User: What surface of the target does this nanobody cover? The target is a PqqD family protein from Erythrobacteraceae.

Target sequence: MSEVISSRTVPLPAKDVLSTEVSGAAVLMSMDSGKFIELNETGRDIWKLTDGSTSVSQIVDTLQEQYDVAHDHCLAEVVALYRKLHEEGLVEISS

Starting nanobody: QVQLQESGGGLVQPGGSLRLSCAASGSSEIILIMGWYRQAPGKQRELVAAILYSGNAGYADSVKGRFTISRDNAKNTVYLQMNSLKPEDTAVYYCTAAIDLYSDGYWGQGTQVTVSS

The predicted pose of the binder on its target:
Amino acid sequence: MSEVISSRTVPLPAKDVLSTEVSGAAVLMSMDSGKFIELNETGRDIWKLTDGSTSVSQIVDTLQEQYDVAHDHCLAEVVALYRKLHEEGLVEISS
Amino acid sequence: QVQLQESGGGLVQPGGSLRLSCAASGSSEIILIMGWYRQAPGKQRELVAAILYSGNAGYADSVKGRFTISRDNAKNTVYLQMNSLKPEDTAVYYCTAAIDLYSDGYWGQGTQVTVSS
């Protein structure tokens, strides 16, 4: 259950993750694995909202204020990103 | 083509300090990530510390509070201040640099740090 990502999920940055912005993108690095990942402008905005106190539903609401995007599409993209970030050890997911 | 030149290794007693330096040359692009790995005899190479172009830095748990990484972007130089050294810190320390996220990056030849009483 803890690995299921839904609108109620509240993602938390994993411990020992470095991040910075470069030319409108975000670069994340895991100190545990030494792996890097680049997020595009939308992924950067999602990462900025990842604080262990903001739910996926709230993140989607915030993105819809900034972007002209359908709710279901935005939700699917946010969930897909967190699934990838969780797989790479960059976020912690709790239910 | 980036070349990395390390300095500052040596022999030190437990509790002592060393400062490693590594200058990168030959890059016309921003070096996104600079860092230090170490490898002790018979062990796998491990990431010790990394610092992003922004100055945001991270550390392995084993060195937190004792080691400090910094960089001078104008000189493309990264530093590792190592305090409160322990025999477990004995290793060859390798400077690394990455310009992009898709290659293994560049590596120095390594500098030996030996912590022995």

Model: It covers a largely hydrophobic patch of strands and a connecting loop, including target L18, T20, V22, M29, M31 and F36, with the acidic E38 alongside. Numbering is sequential along each chain, with no antibody scheme. Every structure and binding outcome here is computed, not measured.

User: Does the binder gain or lose affinity with A50L/L52M/A57V in CDR2?

Model: It is predicted to lose affinity. In the parent, meaning the best design so far, A50 rests on target M29 and M31, L52 lies along target L18, S19 and T20, and A57 grazes target L18. The variant has no reliable placement. Crowding is plausible, but no single swap can be blamed.

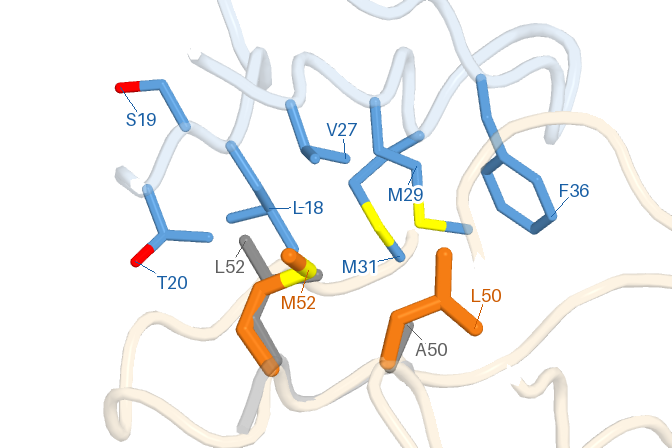
A50L and L52M overlaid on the parent's pose near target L18, T20, M29 and M31, with old side chains gray, new ones orange and target residues blue. Dashes in these pictures mark polar contacts in a single prediction; some don't hold up in repeat predictions, and the text doesn't count them.

User: Would it bind better or worse after A50I alone?

Model: Much worse, according to the prediction, and its position on the target becomes uncertain. Alanine's methyl group already reaches target M29 and M31, so there is probably no room for a branched side chain, however hydrophobic.

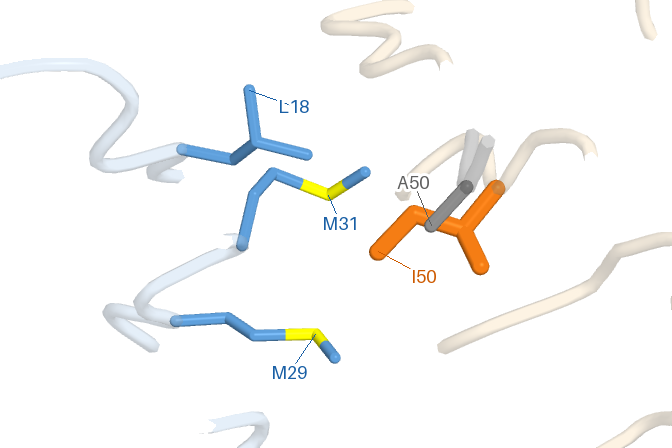
A50I beside target L18, M29 and M31.

User: What happens to binding with L32F/S54A/A57V?

Model: Predicted binding deteriorates sharply, with no dependable pose. The design puts a ring where L32 in CDR1 meets target V22, and removes the S54 hydroxyl that hydrogen-bonds to target T20. Either could hurt, as could A57V.

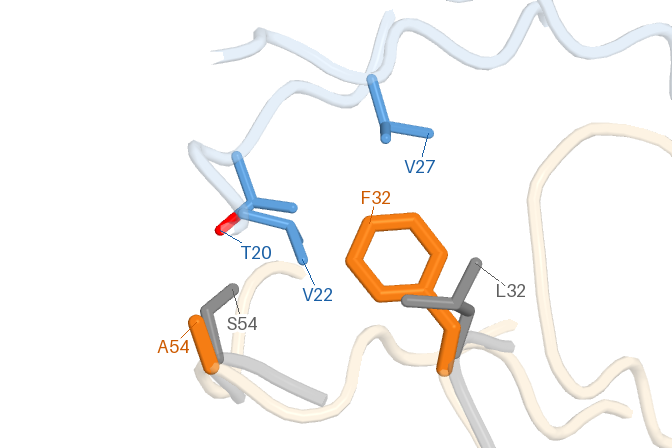
L32F and S54A overlaid on the parent's pose near target T20, V22 and V27.

User: Could L32I/G58S/Y59W weaken the interaction?

Model: Yes, it likely weakens it greatly. In the parent, G58 brushes target L18 and M31, and Y59 brushes M31. Both CDR2 residues grow, while residue 32 changes shape against target V22. The resulting pose is too uncertain to show which matters.

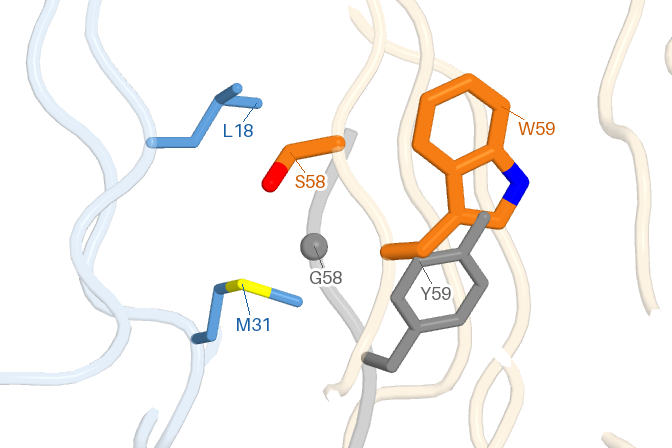
G58S and Y59W near target L18 and M31.

User: What's the verdict on L101G in CDR3?

Model: Favourable: predicted binding improves, and this becomes the parent. Leucine presses against target F36 and E38, whereas glycine only skims them. Less contact can be better, perhaps because a bulky, oily side chain fits poorly beside a carboxylate, or because glycine lets the loop relax.

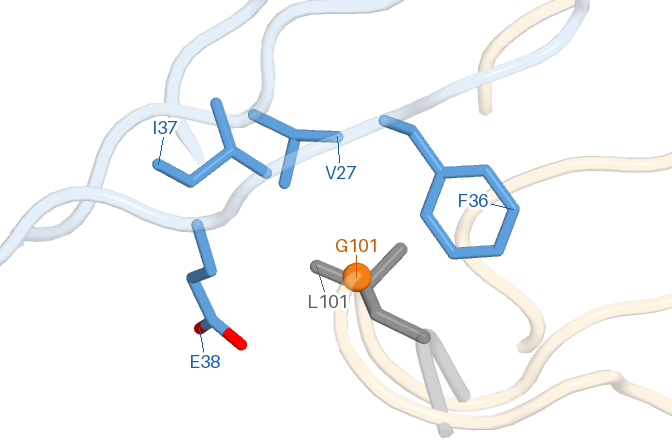
L101G near target V27, F36, I37 and E38.

User: Does G101V gain or lose affinity against that parent?

Model: It loses affinity in the model. Valine makes fuller contact with target F36 and E38 and reaches V27, but binder A98 comes off F36. Bulk here seems to disturb how the rest of the loop sits.

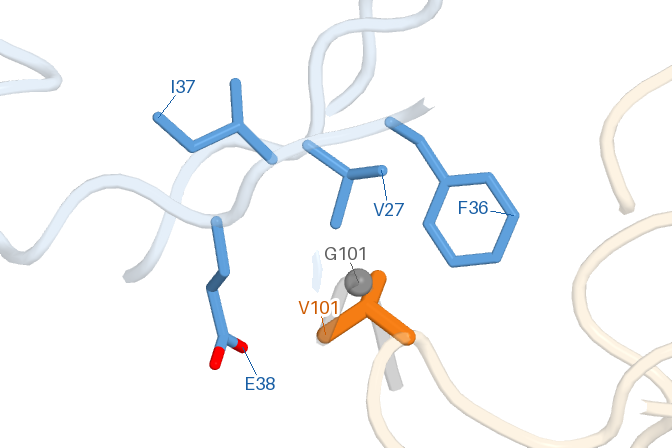
G101V near target V27, F36, I37 and E38.

User: Better or worse after L32Y?

Model: Worse, by prediction. Leucine now sits against target V22 and V27, and tyrosine touches the same pair, so the contacts don't explain the drop. A flexible aliphatic chain may simply fit these valines better than a flat ring.

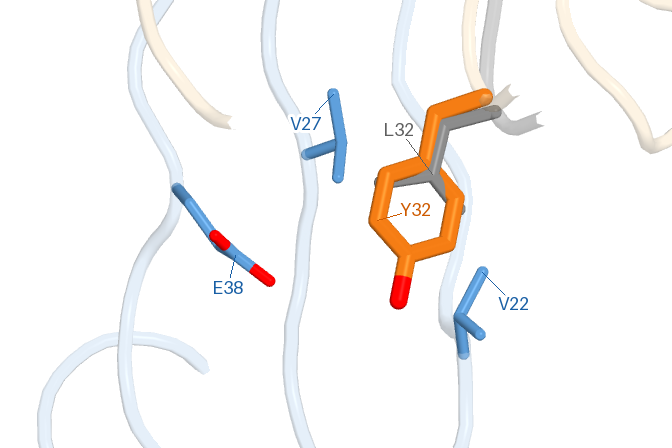
L32Y beside target V22, V27 and E38.

User: What happens when the binder carries G101S?

Model: Binding probably improves, so serine is carried forward. It settles against target F36 and E38, which glycine hardly reaches, and a backbone hydrogen bond to E38 appears. A small polar residue seems to suit this acidic neighbour better than leucine or valine.

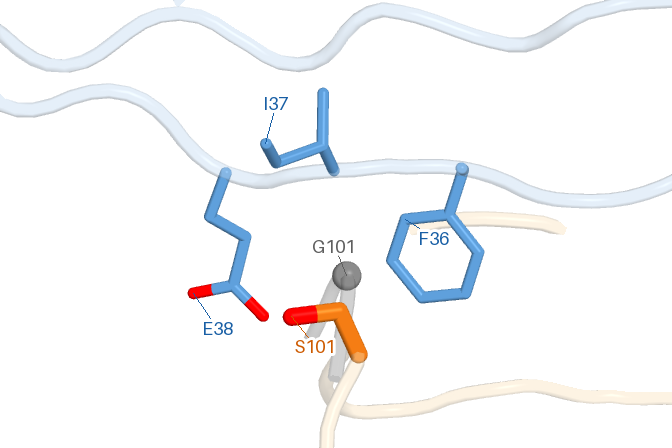
G101S beside target F36, I37 and E38.

User: Could S54D/N56T/D100S weaken the interaction?

Model: Unlikely; it should strengthen it, and all three swaps enter the parent. D54 keeps the hydrogen bond and packing with target T20. T56 trades asparagine's hydrogen bond to the target S19 backbone for contact with L18. Residue 100 still only skirts target F36 and E38, but losing its negative charge may ease repulsion from E38. Binder S101 also reaches target I37. The credit belongs to the set.

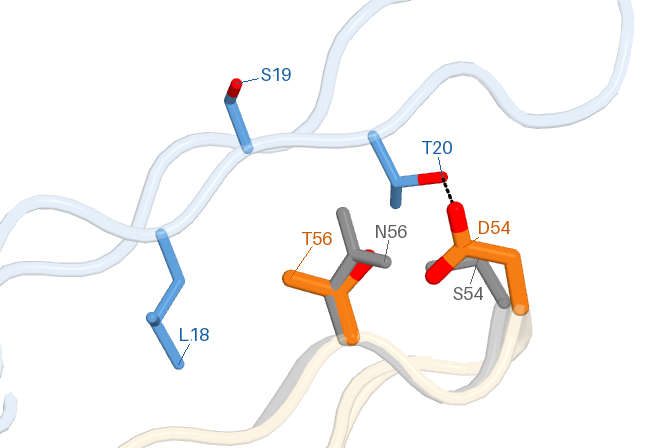
N56T and S54D beside target L18, S19 and T20.

User: What's the verdict on G105A?

Model: Neutral, with predicted binding about the same, so the parent stays. Neither residue at this CDR3 position makes lasting contact with the target in this design.

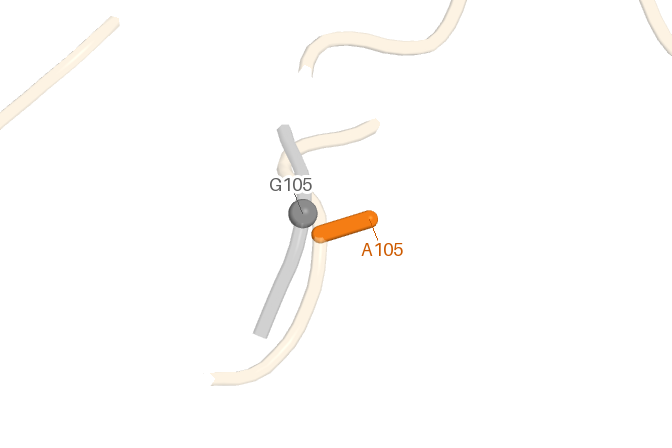
G105A, with no target residue close enough to draw.

User: Does Y102F gain or lose affinity?

Model: Neither; computed affinity is roughly conserved, and the swap isn't kept. Both rings only graze target E38, which suggests the tyrosine hydroxyl contributes little.

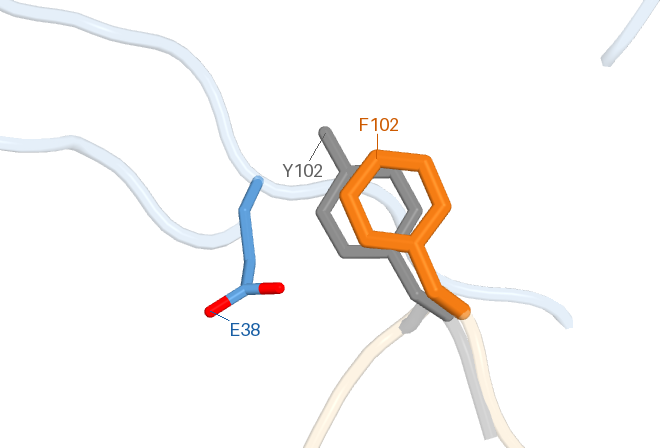
Y102F near target E38.

User: Would binding be better or worse after L32F/G58A/S101H?

Model: Far worse, the model suggests, with no trustworthy pose. In the parent, L32 contacts target V22, V27 and E38, G58 lies near target L18 and M31, and S101 hydrogen-bonds to E38 through both backbone and side chain. All three grow. That fits the earlier trouble with bulk at 32 and 101, without isolating a cause.

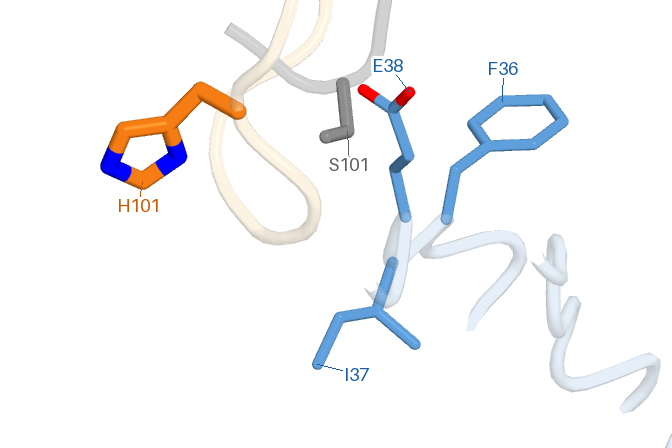
S101H beside target F36, I37 and E38.

User: What happens with D104E?

Model: Binding probably stays level, and the parent is unchanged. The swap lengthens a CDR3 side chain while keeping its charge, and neither version holds a contact with the target.

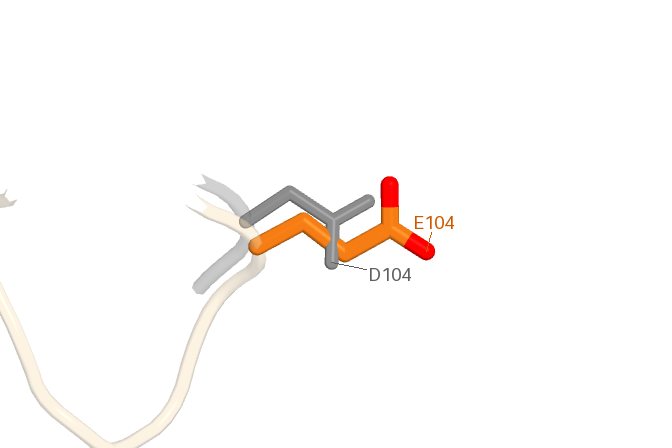
D104E, with no target residue close enough to draw.

User: Could A50L/L52V/S101Y weaken the interaction?

Model: Yes, it likely weakens it severely, and the binder shifts. L50 leaves target M29 and M31, while V52 gives up the L18 to T20 stretch and only brushes V22 and M29. Y101 still lies against target F36, I37 and E38 but lacks serine's hydrogen bonds. Binder L32, D54 and T56 also lose their packing on target E38, T20 and L18, respectively. Much of the CDR2 grip goes, though the three swaps can't be separated.

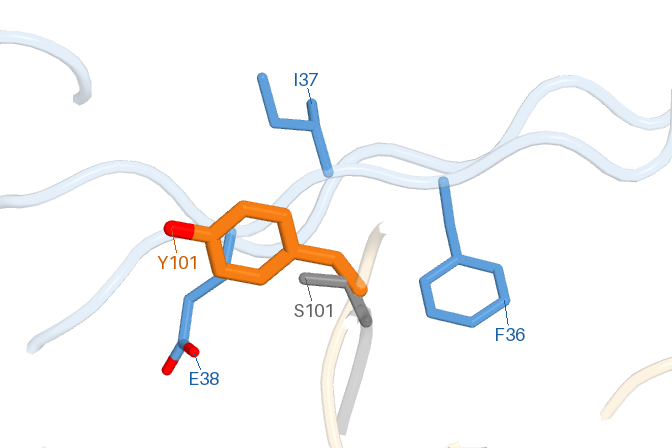
S101Y beside target F36, I37 and E38.

User: What's the verdict on I30Y/S100M/S101F?

Model: Unfavourable, with weaker predicted binding. Y30 in CDR1 loses isoleucine's light touch on target V22, which M100 now contacts. F101 keeps the backbone hydrogen bond to target E38, but not serine's side-chain bond or its packing on F36, I37 and E38. Binder L52 also leaves target M29. The new methionine contact apparently doesn't offset these losses.

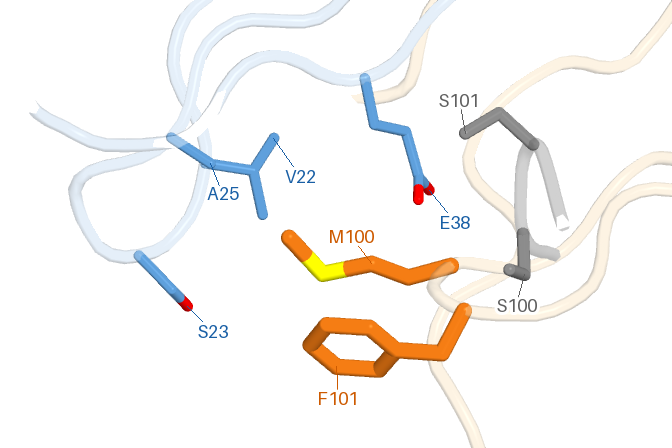
S101F and S100M near target V22, S23, A25 and E38, with the parent overlaid on the new pose.

User: Does I99V/S101G/G105A gain or lose affinity?

Model: It is predicted to gain, and becomes the parent. Residue 99 stays clear of the target. G101 gives up serine's side-chain contacts but keeps the backbone bond to target E38, and A105 now meets F36. Binder I30, I33 and L47 gain packing on target V22, V27 and M29, respectively. L52 leaves M29, and binder D61 is no longer close to the like-charged target D16.

On their own in earlier parents, G105A is neutral and serine beats glycine at 101. The gain may therefore depend on context, with the binder seating a little differently, though I99V is never tested alone.

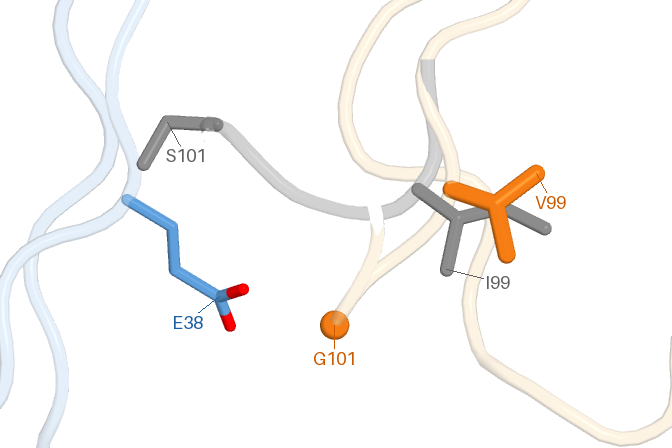
S101G and I99V with target E38, the previous binder overlaid on the new pose.

User: Better or worse after Y102E?

Model: Neither, it should be similar, so the parent stays. Both residues only skim target F36. Binder A105 loses its contact with F36 at no evident cost, so that contact may not be essential.

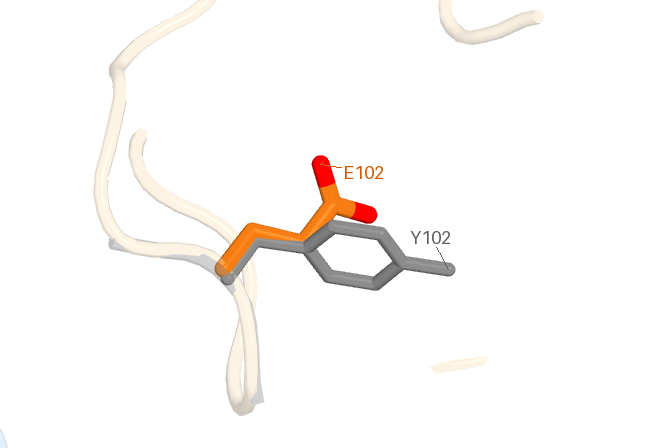
Y102E, with no target residue close enough to draw.

User: Which design is best overall?

Model: The one carrying S54D/N56T/I99V/D100S/L101G/G105A relative to the start. It is predicted to bind far better, with a confidently modelled interface.

Final sequence: QVQLQESGGGLVQPGGSLRLSCAASGSSEIILIMGWYRQAPGKQRELVAAILYDGTAGYADSVKGRFTISRDNAKNTVYLQMNSLKPEDTAVYYCTAAVSGYSDAYWGQGTQVTVSS

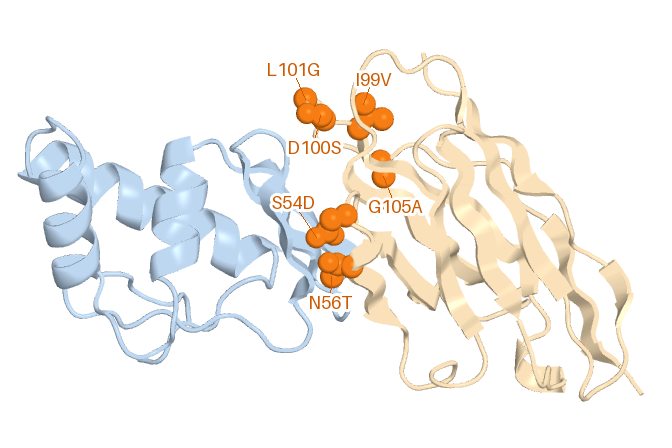
The final complex, with the target pale blue, the binder pale orange and side chains that differ from the start as orange spheres.

User: So what does this target want from a binder?

Model: The predictions favor aliphatic side chains over its hydrophobic centre: binder I30, L32 and I33 across target V22, V27, M29 and F36, framework L47 on M29 and M31, and a small A50 on M29. In CDR2, they favor L52 along target L18 to T20, a hydrogen-bonding residue at 54 facing T20, and T56 against L18, with Y53 on V22. Several of these positions are never varied alone, so their best side chains remain open.

In CDR3, the predictions favor small residues: alanine at 98 against target F36, and serine at 100 and glycine or serine at 101 to hydrogen-bond with E38. Positions 102 and 104 tolerate the swaps tried. Avoid enlarging residue 50, placing an aromatic ring at 32 or putting bulk at 101, even where it would add contacts.